Building a minibinder against an enterococcal mobilization protein

A tryptophan, the only one in the target's sequence, sits on a helix among leucines and tyrosines. The target is a mobilization protein from Enterococcus cecorum, or possibly one domain of it, and the binder is an 87-residue helical miniprotein.

Target sequence: MEMKEIRIRNISSHEYEQLKKLAERLNYPNLNQFLLSQFKTIIDNGSLNYLHNEFVDELLELKELQKEINENMVKLQVTEIGLKNQVDQYGQAIMLWLELLEYSMKNVR

Starting binder: SKEVEAEFEASYRALKKLLDETDDENIDELRARIAALEAEGSPEAREEVAELRAAIEEIEALYEENRRKLERNREIVLSILRRLAAL

Backbone model:
């Protein structure tokens, strides 16, 4: 596998020192390793950005529906703790499935 | 893909089944208590029966509301999955 280098110009001294301090605080061995982890996050979030841009209204409605279901489960909570947990896991699984499909779309193009 | 859609449908069906079973168990317990109180027949028992019937109506309304919201959630997810698969 061919490895590539990136040169970033015009970083201010203030920004550079903030990036170094952040890498240290988060226990990265050096700035390079910290930046590589952030590039991976950008790539992963780019996948989520395509899904978000294409389906903004649908994602907002799903979020509101989950909130309303959870509110009703709180009203029922005395007898229903296991069901509330399953509703929460269902919502989380949906978001993960949508991420996987977005990744698949990038790989099919 | 169809595999992801099928897996989502299975997850939806499992949650809906659990929702329906929990609703039935909750209501059955309250109805059994009503039957015992009606057999007693005291004025105090009649007051408690009225309270339990109101609780049953509220519980049924909350479960029905959640069923409708869960079905809408399913419709939205399936719509998204099918639109993504068409690309």
């Amino acid at each position: 596998m061919e490895m590539k280098e990136i040169r970033i110009r015009n970083i201010s001294s203030h920004e550079y020192e903030q990036l170094k301090k952040l890498a240290e605080r988060l226990n990265y061995p050096n700035l390079n390793q910290f930046l590589l982890s952030q590039f991976k996050t950008i790539i992963d979030n780019g996948s989520l950005n395509y899904l978000h841009n294409e389906f903004v209204d649908e994602l907002l409605e799903l979020k509101e529906l989950q909130k309303e279901i959870n509110e009703n489960m709180v009203k029922l909570q005395v007898t229903e703790i296991g069901l509330k947990n399953q509703v929460d896991q269902y919502g989380q699984a949906i978001m993960l499935w949508l991420e996987l499909l977005e990744y698949s779309m990038k790989n099919v193009r | 893909s169809k595999e992801v859609e099928a897996e989502f449908e299975a997850s939806y069906r499992a949650l809906k089944k659990l929702l329906d079973e929990t609703d039935d168990e909750n209501i059955d317990e309250l109805r059994a208590r009503i039957a015992a109180l009606e057999a007693e027949g005291s004025p105090e028992a009649r007051e408690e029966v009225a309270e339990l019937r109101a609780a049953i109506e509220e519980i049924e309304a909350l479960y029905e509301e959640n069923r409708r919201k869960l079905e809408r959630n399913r419709e939205i997810v399936l719509s998204i999955l099918r639109r993504l698969a068409a690309l």

Every structure and outcome here is a computer's prediction, and none comes from an experiment. Each trial mutates the incumbent, the best design so far, and is compared with it. The first incumbent is the starting binder, which has no reliably predicted placement on the target.

Trial 1. N66R lengthens an asparagine on the binder's second helix, whose partners cannot yet be identified. The variant ranks lower and is dropped. It too lacks a dependable pose, so there are no contacts to explain the difference.

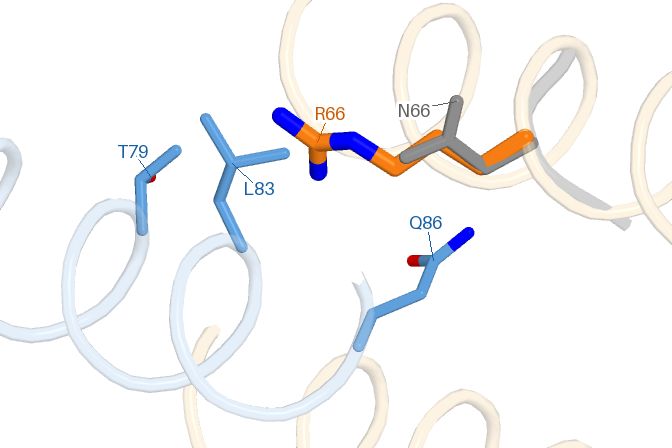
N66R near target T79, L83 and Q86, with the old binder laid onto the new pose, the old side chain gray, the new one orange and target residues blue. Dashes in these pictures mark polar contacts in a single prediction; the text counts only contacts that most of the models share.

Trial 2. L87Q makes the binder's last residue polar; the leucine has no assignable contacts. Predicted affinity is higher, and this becomes the incumbent. A pose now emerges in which Q87 hydrogen bonds to target Y50. An amide may suit an exposed chain end better than a leucine does.

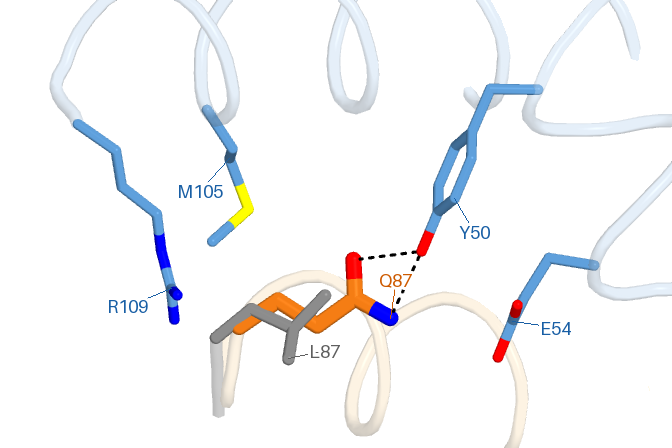
L87Q with target Y50, E54, M105 and R109.

Trial 3. Y63F and N66R come together. Binder Y63 rests against target L76, while N66 touches target I69 and N72 and hydrogen bonds to the latter. The pair is expected to hurt badly and is discarded. The pose becomes uncertain again. Losing the asparagine's hydrogen bond could be responsible, but so could losing the tyrosine's hydroxyl.

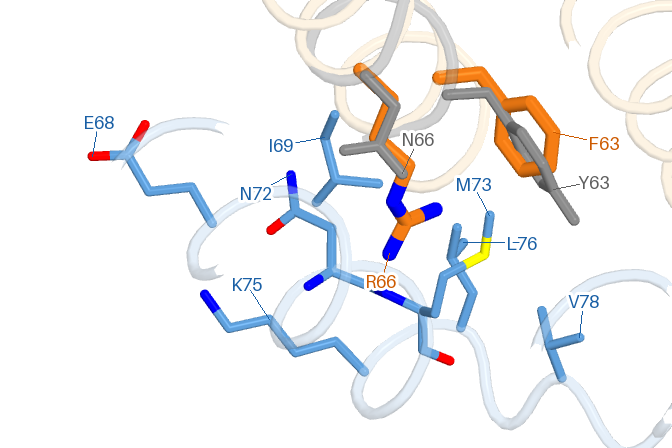
Y63F and N66R, laid onto the earlier design's pose, near target I69, N72 and L76.

Trial 4. L19R puts a long, charged side chain on the first helix, where the leucine meets target L83. The design ranks far higher and takes over as incumbent. R19 lies against target Q86, and the pose shifts: binder V4 moves from target W97 to L100 and Y103, E7 reaches L100, and F8 leaves Y90 and I94. Arginine may favor this new alignment, so the gain probably extends beyond its own contact.

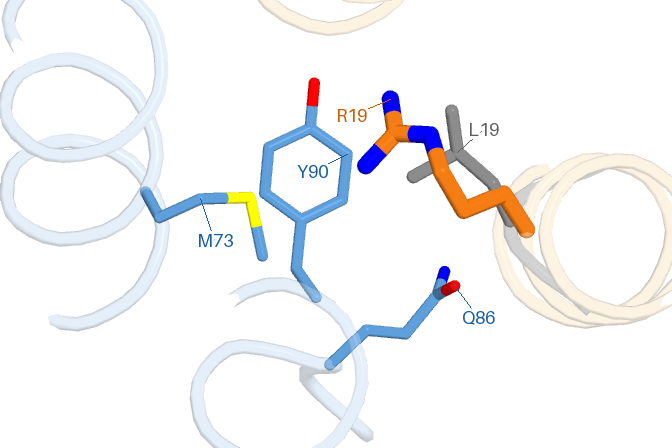
L19R near target M73, Q86 and Y90, with the old binder laid onto the new pose.

Trial 5. L18K and N73I are made together. Binder L18 touches target Q89, and N73 sits against target L62 and W97. The pair is expected to help, and both mutations are kept. K18 stays by Q89, while I73 adds target L65 and I94 to the asparagine's partners; binder S11 also reaches W97. Replacing an amide with hydrocarbon in such nonpolar surroundings is a plausible cause, though neither mutation is tested alone.

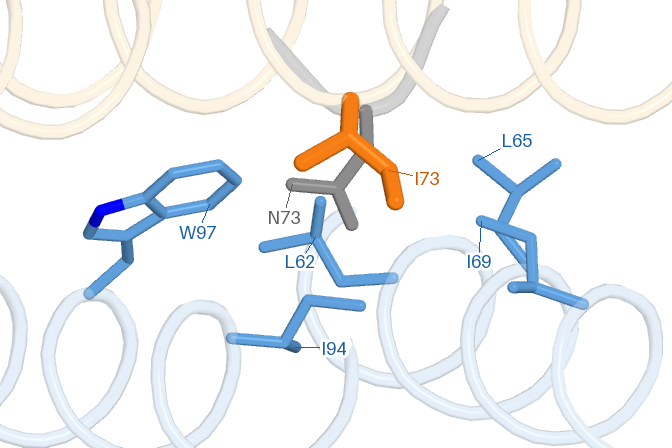
N73I with target L62, L65, I69, I94 and W97.

Trial 6. L84V shortens a binder leucine that contacts target F55, S104, M105 and V108. Predicted affinity is about the same, so the incumbent stays. Valine loses M105 but keeps the others, and binder R83 gains a salt bridge to target E54. This patch seems to tolerate a smaller hydrophobic residue.

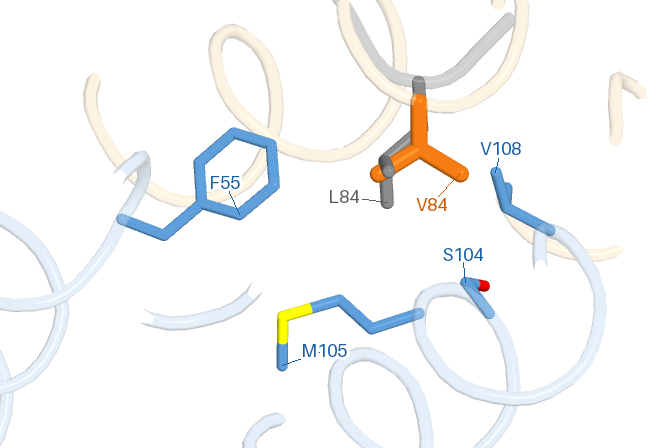
L84V with target F55, S104, M105 and V108.

Trial 7. I80K introduces a charge where the binder's isoleucine lies against target F55, E58 and L101. The variant ranks far lower and is set aside. Lysine keeps those neighbors and even forms a salt bridge with E58, but binder R83 loses target F55 and Q87 loses its hydrogen bond to target E54. The ion pair probably cannot repay the cost of placing a charge beside phenylalanine and leucine.

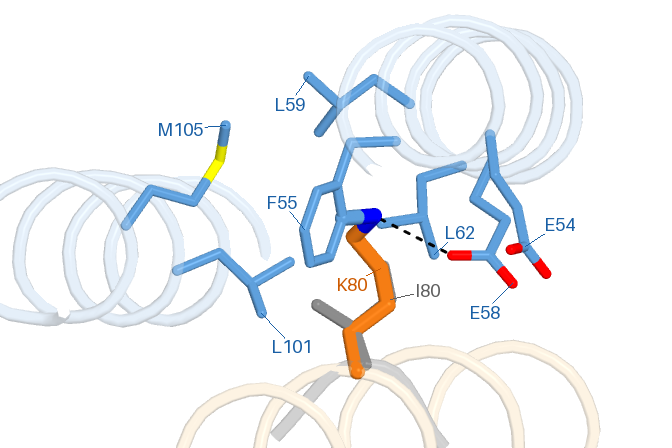
I80K with target F55, E58, L101 and their neighbors.

Trial 8. L70W enlarges a binder leucine that leans on target Y90 and W97. This is expected to hurt, and leucine is retained. The new ring also reaches target I69 and I94, but contacts disappear on either side, including binder L30 with target L83 and binder V77 with target L101. The extra bulk may wedge the helices apart.

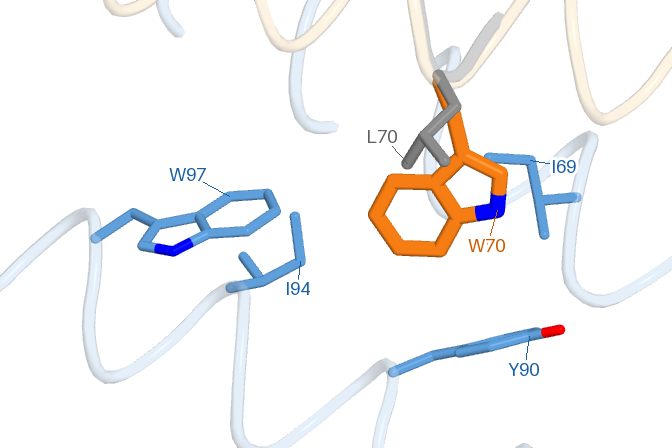
L70W with target I69, Y90, I94 and W97.

Trial 9. N26S, L30F and N66Y arrive at once. Binder N26 and L30 both touch target L83, and N26 hydrogen bonds to the backbone of target K84. N66 touches target I69 and hydrogen bonds to N72. Predicted affinity falls steeply, and none is adopted. S26 has no lasting contact, F30 turns to target E80, and Y66 moves to target M73 and L76. Both asparagines' hydrogen bonds are gone, a likely cost, but the blame cannot be divided among the mutations.

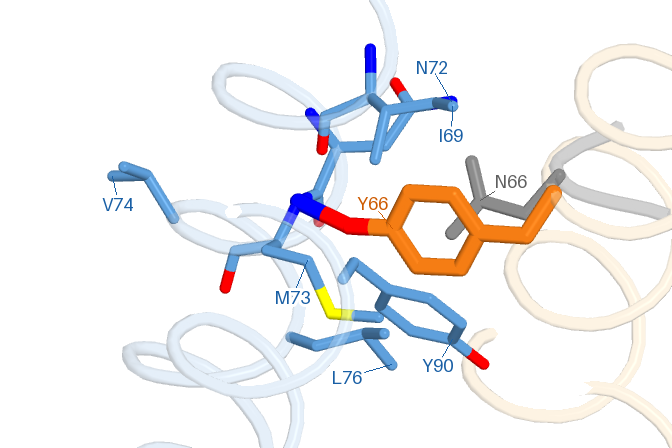
N66Y with target I69, N72, M73, L76 and Y90.

Trial 10. N66D swaps an amide for an acid of similar shape at the binder position that touches target I69 and hydrogen bonds to N72. It ranks lower, so asparagine remains. Aspartate preserves both interactions, although binder I73 loses target I94. The local contacts explain little; a charge may be harder to accommodate here than a neutral group.

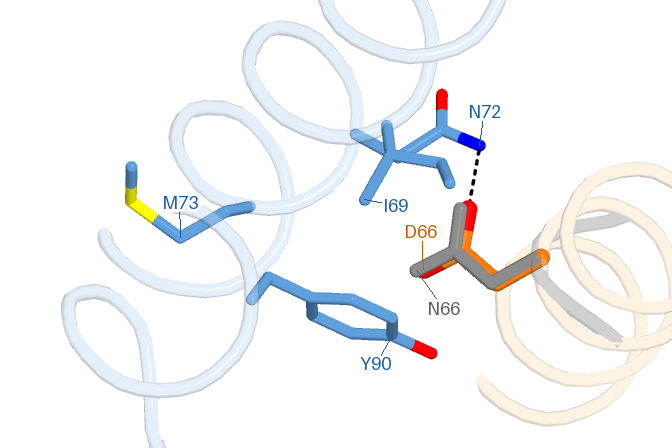
N66D with target I69, N72, M73 and Y90.

Trial 11. E29S trims a binder glutamate that rests against target L83. The ranking is essentially unchanged, and the incumbent stands. Serine makes no persistent contact, while binder N26 settles against target K84. The glutamate's contact appears dispensable.

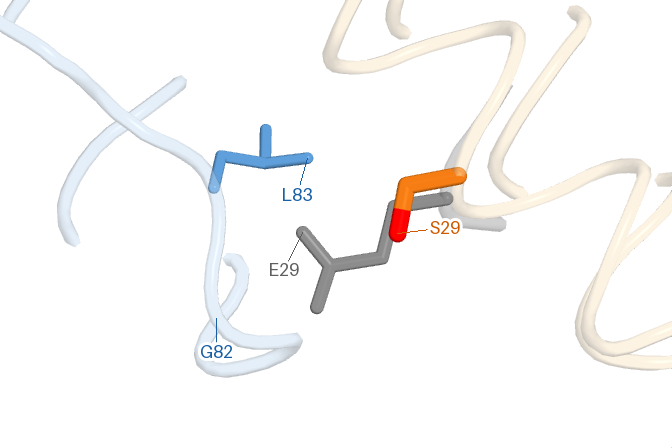
E29S with target G82 and L83.

Trial 12. K18N accompanies R19L, which restores the starting residue at that position. Binder K18 touches target Q89, and R19 now lies against target Y90. Predicted affinity is lower, and both mutations are rejected. N18 only grazes Q89, L19 contacts target Q86 and Y90, and binder I73 loses target I94. The result fits the benefit of arginine in trial 4, though the weakened contact at position 18 may contribute.

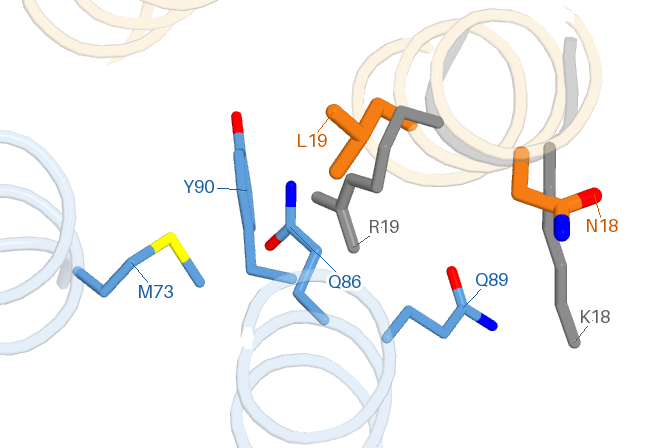
K18N and R19L with target M73, Q86, Q89 and Y90.

Trial 13. R13A, V49I and A55R alter binder residues that have no regular contact with the target. The combination ranks higher and becomes the incumbent. A13 and I49 stay clear of the interface, but R55 hydrogen bonds to the backbone of target T79 and I81, while binder R33 gives up its bond to I81. Arginine suits exposed backbone carbonyls, making R55 the likeliest contributor, although the others could act through the binder's fold. The gain comes despite binder D23 approaching the like-charged target E80.

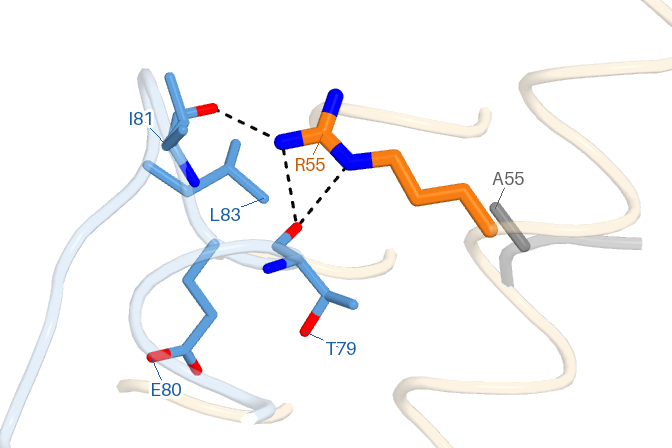
A55R with target T79, E80, I81 and L83.

Trial 14. E58M removes the charge from a binder residue that touches target T79. It is expected to make little difference and is not carried forward. Methionine makes the same contact, suggesting that the acid group matters little here.

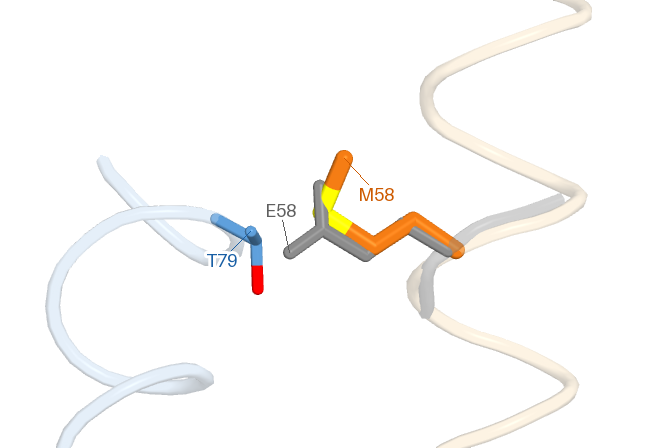
E58M with target T79.

Trial 15. L15N and K18P both change the first helix. Binder L15 nestles against target Q89, Y90 and W97, while K18 just brushes target Q86. The variant ranks much lower and is dropped. N15 hydrogen bonds to Q89 and touches target A93 but leaves both aromatic rings, and P18 makes a backbone hydrogen bond to Q86. Binder R19 also loses Y90. Lost hydrophobic packing and proline's tendency to distort helices are both plausible causes.

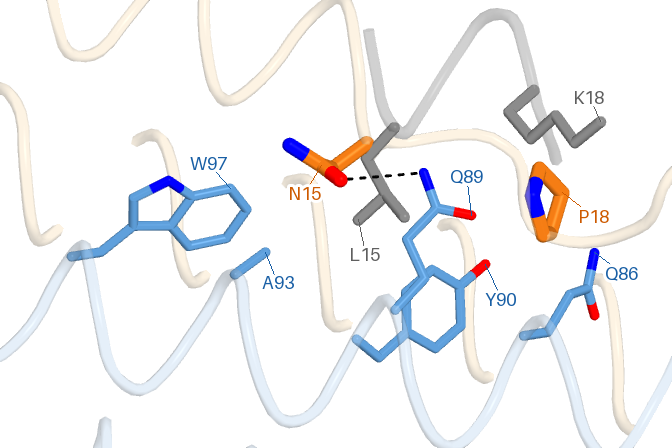
L15N and K18P with target Q86, Q89, Y90, A93 and W97.

Trial 16. R19E reverses the charge of the binder arginine, which lies along target Q86 and Y90 and hydrogen bonds to Y90. The mutation is expected to hurt, so arginine stays. Glutamate touches both residues but hydrogen bonds to Q86 instead. Nearby, binder N26 loses its bond to target E80, and E29 leaves target L83. A shorter side chain may hold this end of the helix in a less favorable position.

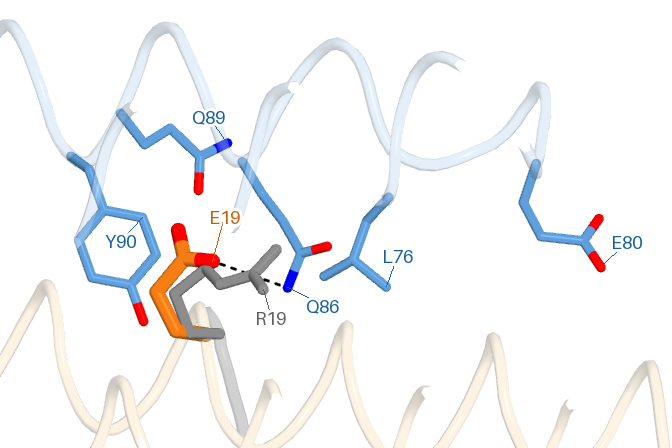
R19E with target E80, Q86, Q89 and Y90.

Trial 17. S11V, R19S and I76Y span both helices. Binder S11 touches and hydrogen bonds to target W97, R19 contacts Q86 and bonds to Y90, and I76 sits against target E58, E61 and L62. Predicted affinity is far lower, and the incumbent holds. V11 touches target A93, L96 and W97 without the hydrogen bond, S19 bonds to Q86 and Y90, and Y76 adds target L65. Binder V77 loses target L101. Crowding by tyrosine, the missing bond to W97 and the loss of arginine could each play a part.

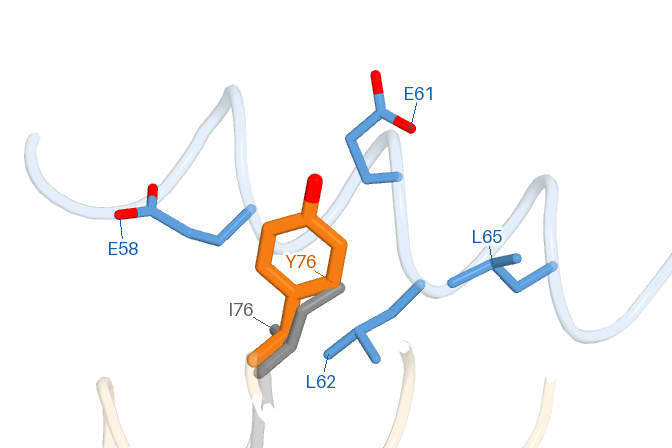
I76Y with target E58, E61, L62 and L65.

Trial 18. E7M gives the binder a nonpolar side chain where its glutamate meets target L100. The design ranks lower and is not kept. Methionine touches the same leucine, and binder R19 gains a backbone hydrogen bond to target Q86. These contacts do not account for the decline.

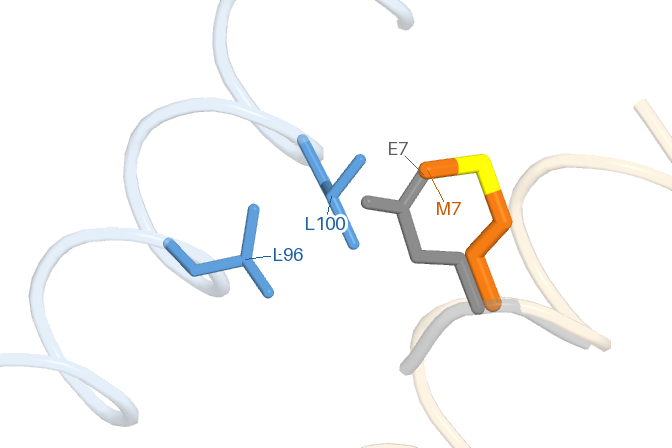
E7M with target L96 and L100.

Trial 19. R19Q offers a neutral amide in place of the binder arginine that contacts target Q86 and hydrogen bonds to Y90. This is expected to hurt greatly, and arginine is retained. Glutamine still touches both residues, but its hydrogen bonds go to Q86 and target Q89. Binder E25 loses its salt bridge to target K84, and N26 its bond to target E80. Since glutamine fares worse than glutamate, charge alone is an inadequate explanation; arginine's reach and bonding geometry probably matter too.

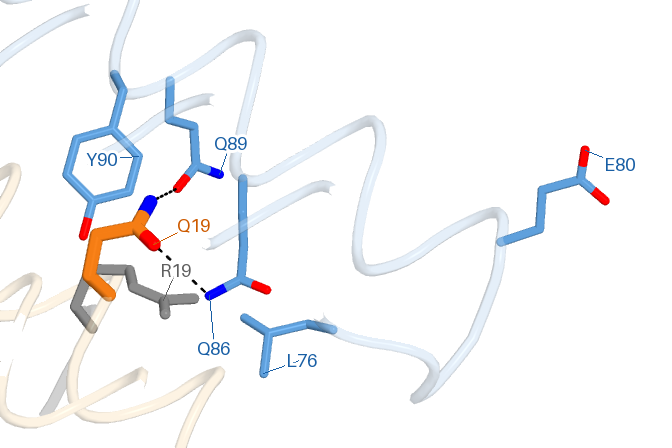
R19Q with target E80, Q86, Q89 and Y90.

The best design is the one from trial 13, carrying R13A, L18K, L19R, V49I, A55R, N73I and L87Q. It ranks far above the start and has a confidently predicted interface.

Final binder: SKEVEAEFEASYAALKKKRDETDDENIDELRARIAALEAEGSPEAREEIAELRARIEEIEALYEENRRKLERIREIVLSILRRLAAQ

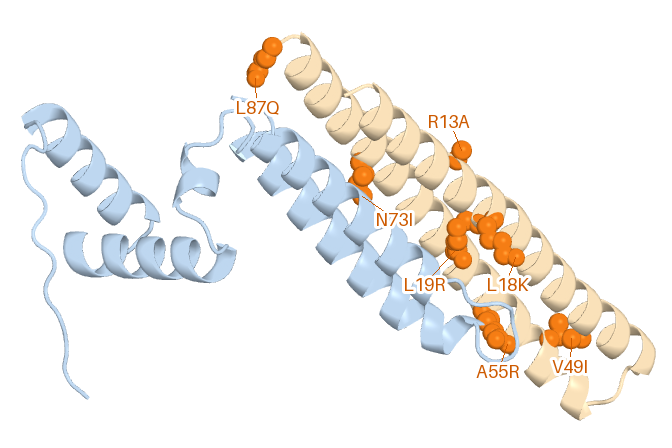
The final complex, with the target pale blue, the binder pale orange and side chains that differ from the start shown as orange spheres.

The predictions favor a binder that covers the target's long hydrophobic surface with moderately sized nonpolar side chains. Binder L15, L70 and I73 gather around target W97, together with F8, Y12 and the hydrogen-bonding S11. Further along, I76, V77, I80, L81 and L84 cover the stretch formed by target F55, L62, L101 and M105. Valine is tolerated at binder position 84, whereas lysine at 80 and tryptophan at 70 are disfavored despite their added contacts.

Around that core, the predictions favor specific polar residues: arginine at binder position 19 beside target Q86 and Y90, neutral asparagine at 66 bonding to target N72, and glutamine at 87, which ends up bonding to target E54. R55 and N26 reach the target's backbone from T79 to K84, though their individual value is untested. Binder positions 29 and 58 appear permissive, while glutamate is preferred to methionine at 7. The changes to avoid are charge or excess bulk in the hydrophobic core, replacement of R19 or N66 and, less certainly, proline within the first helix.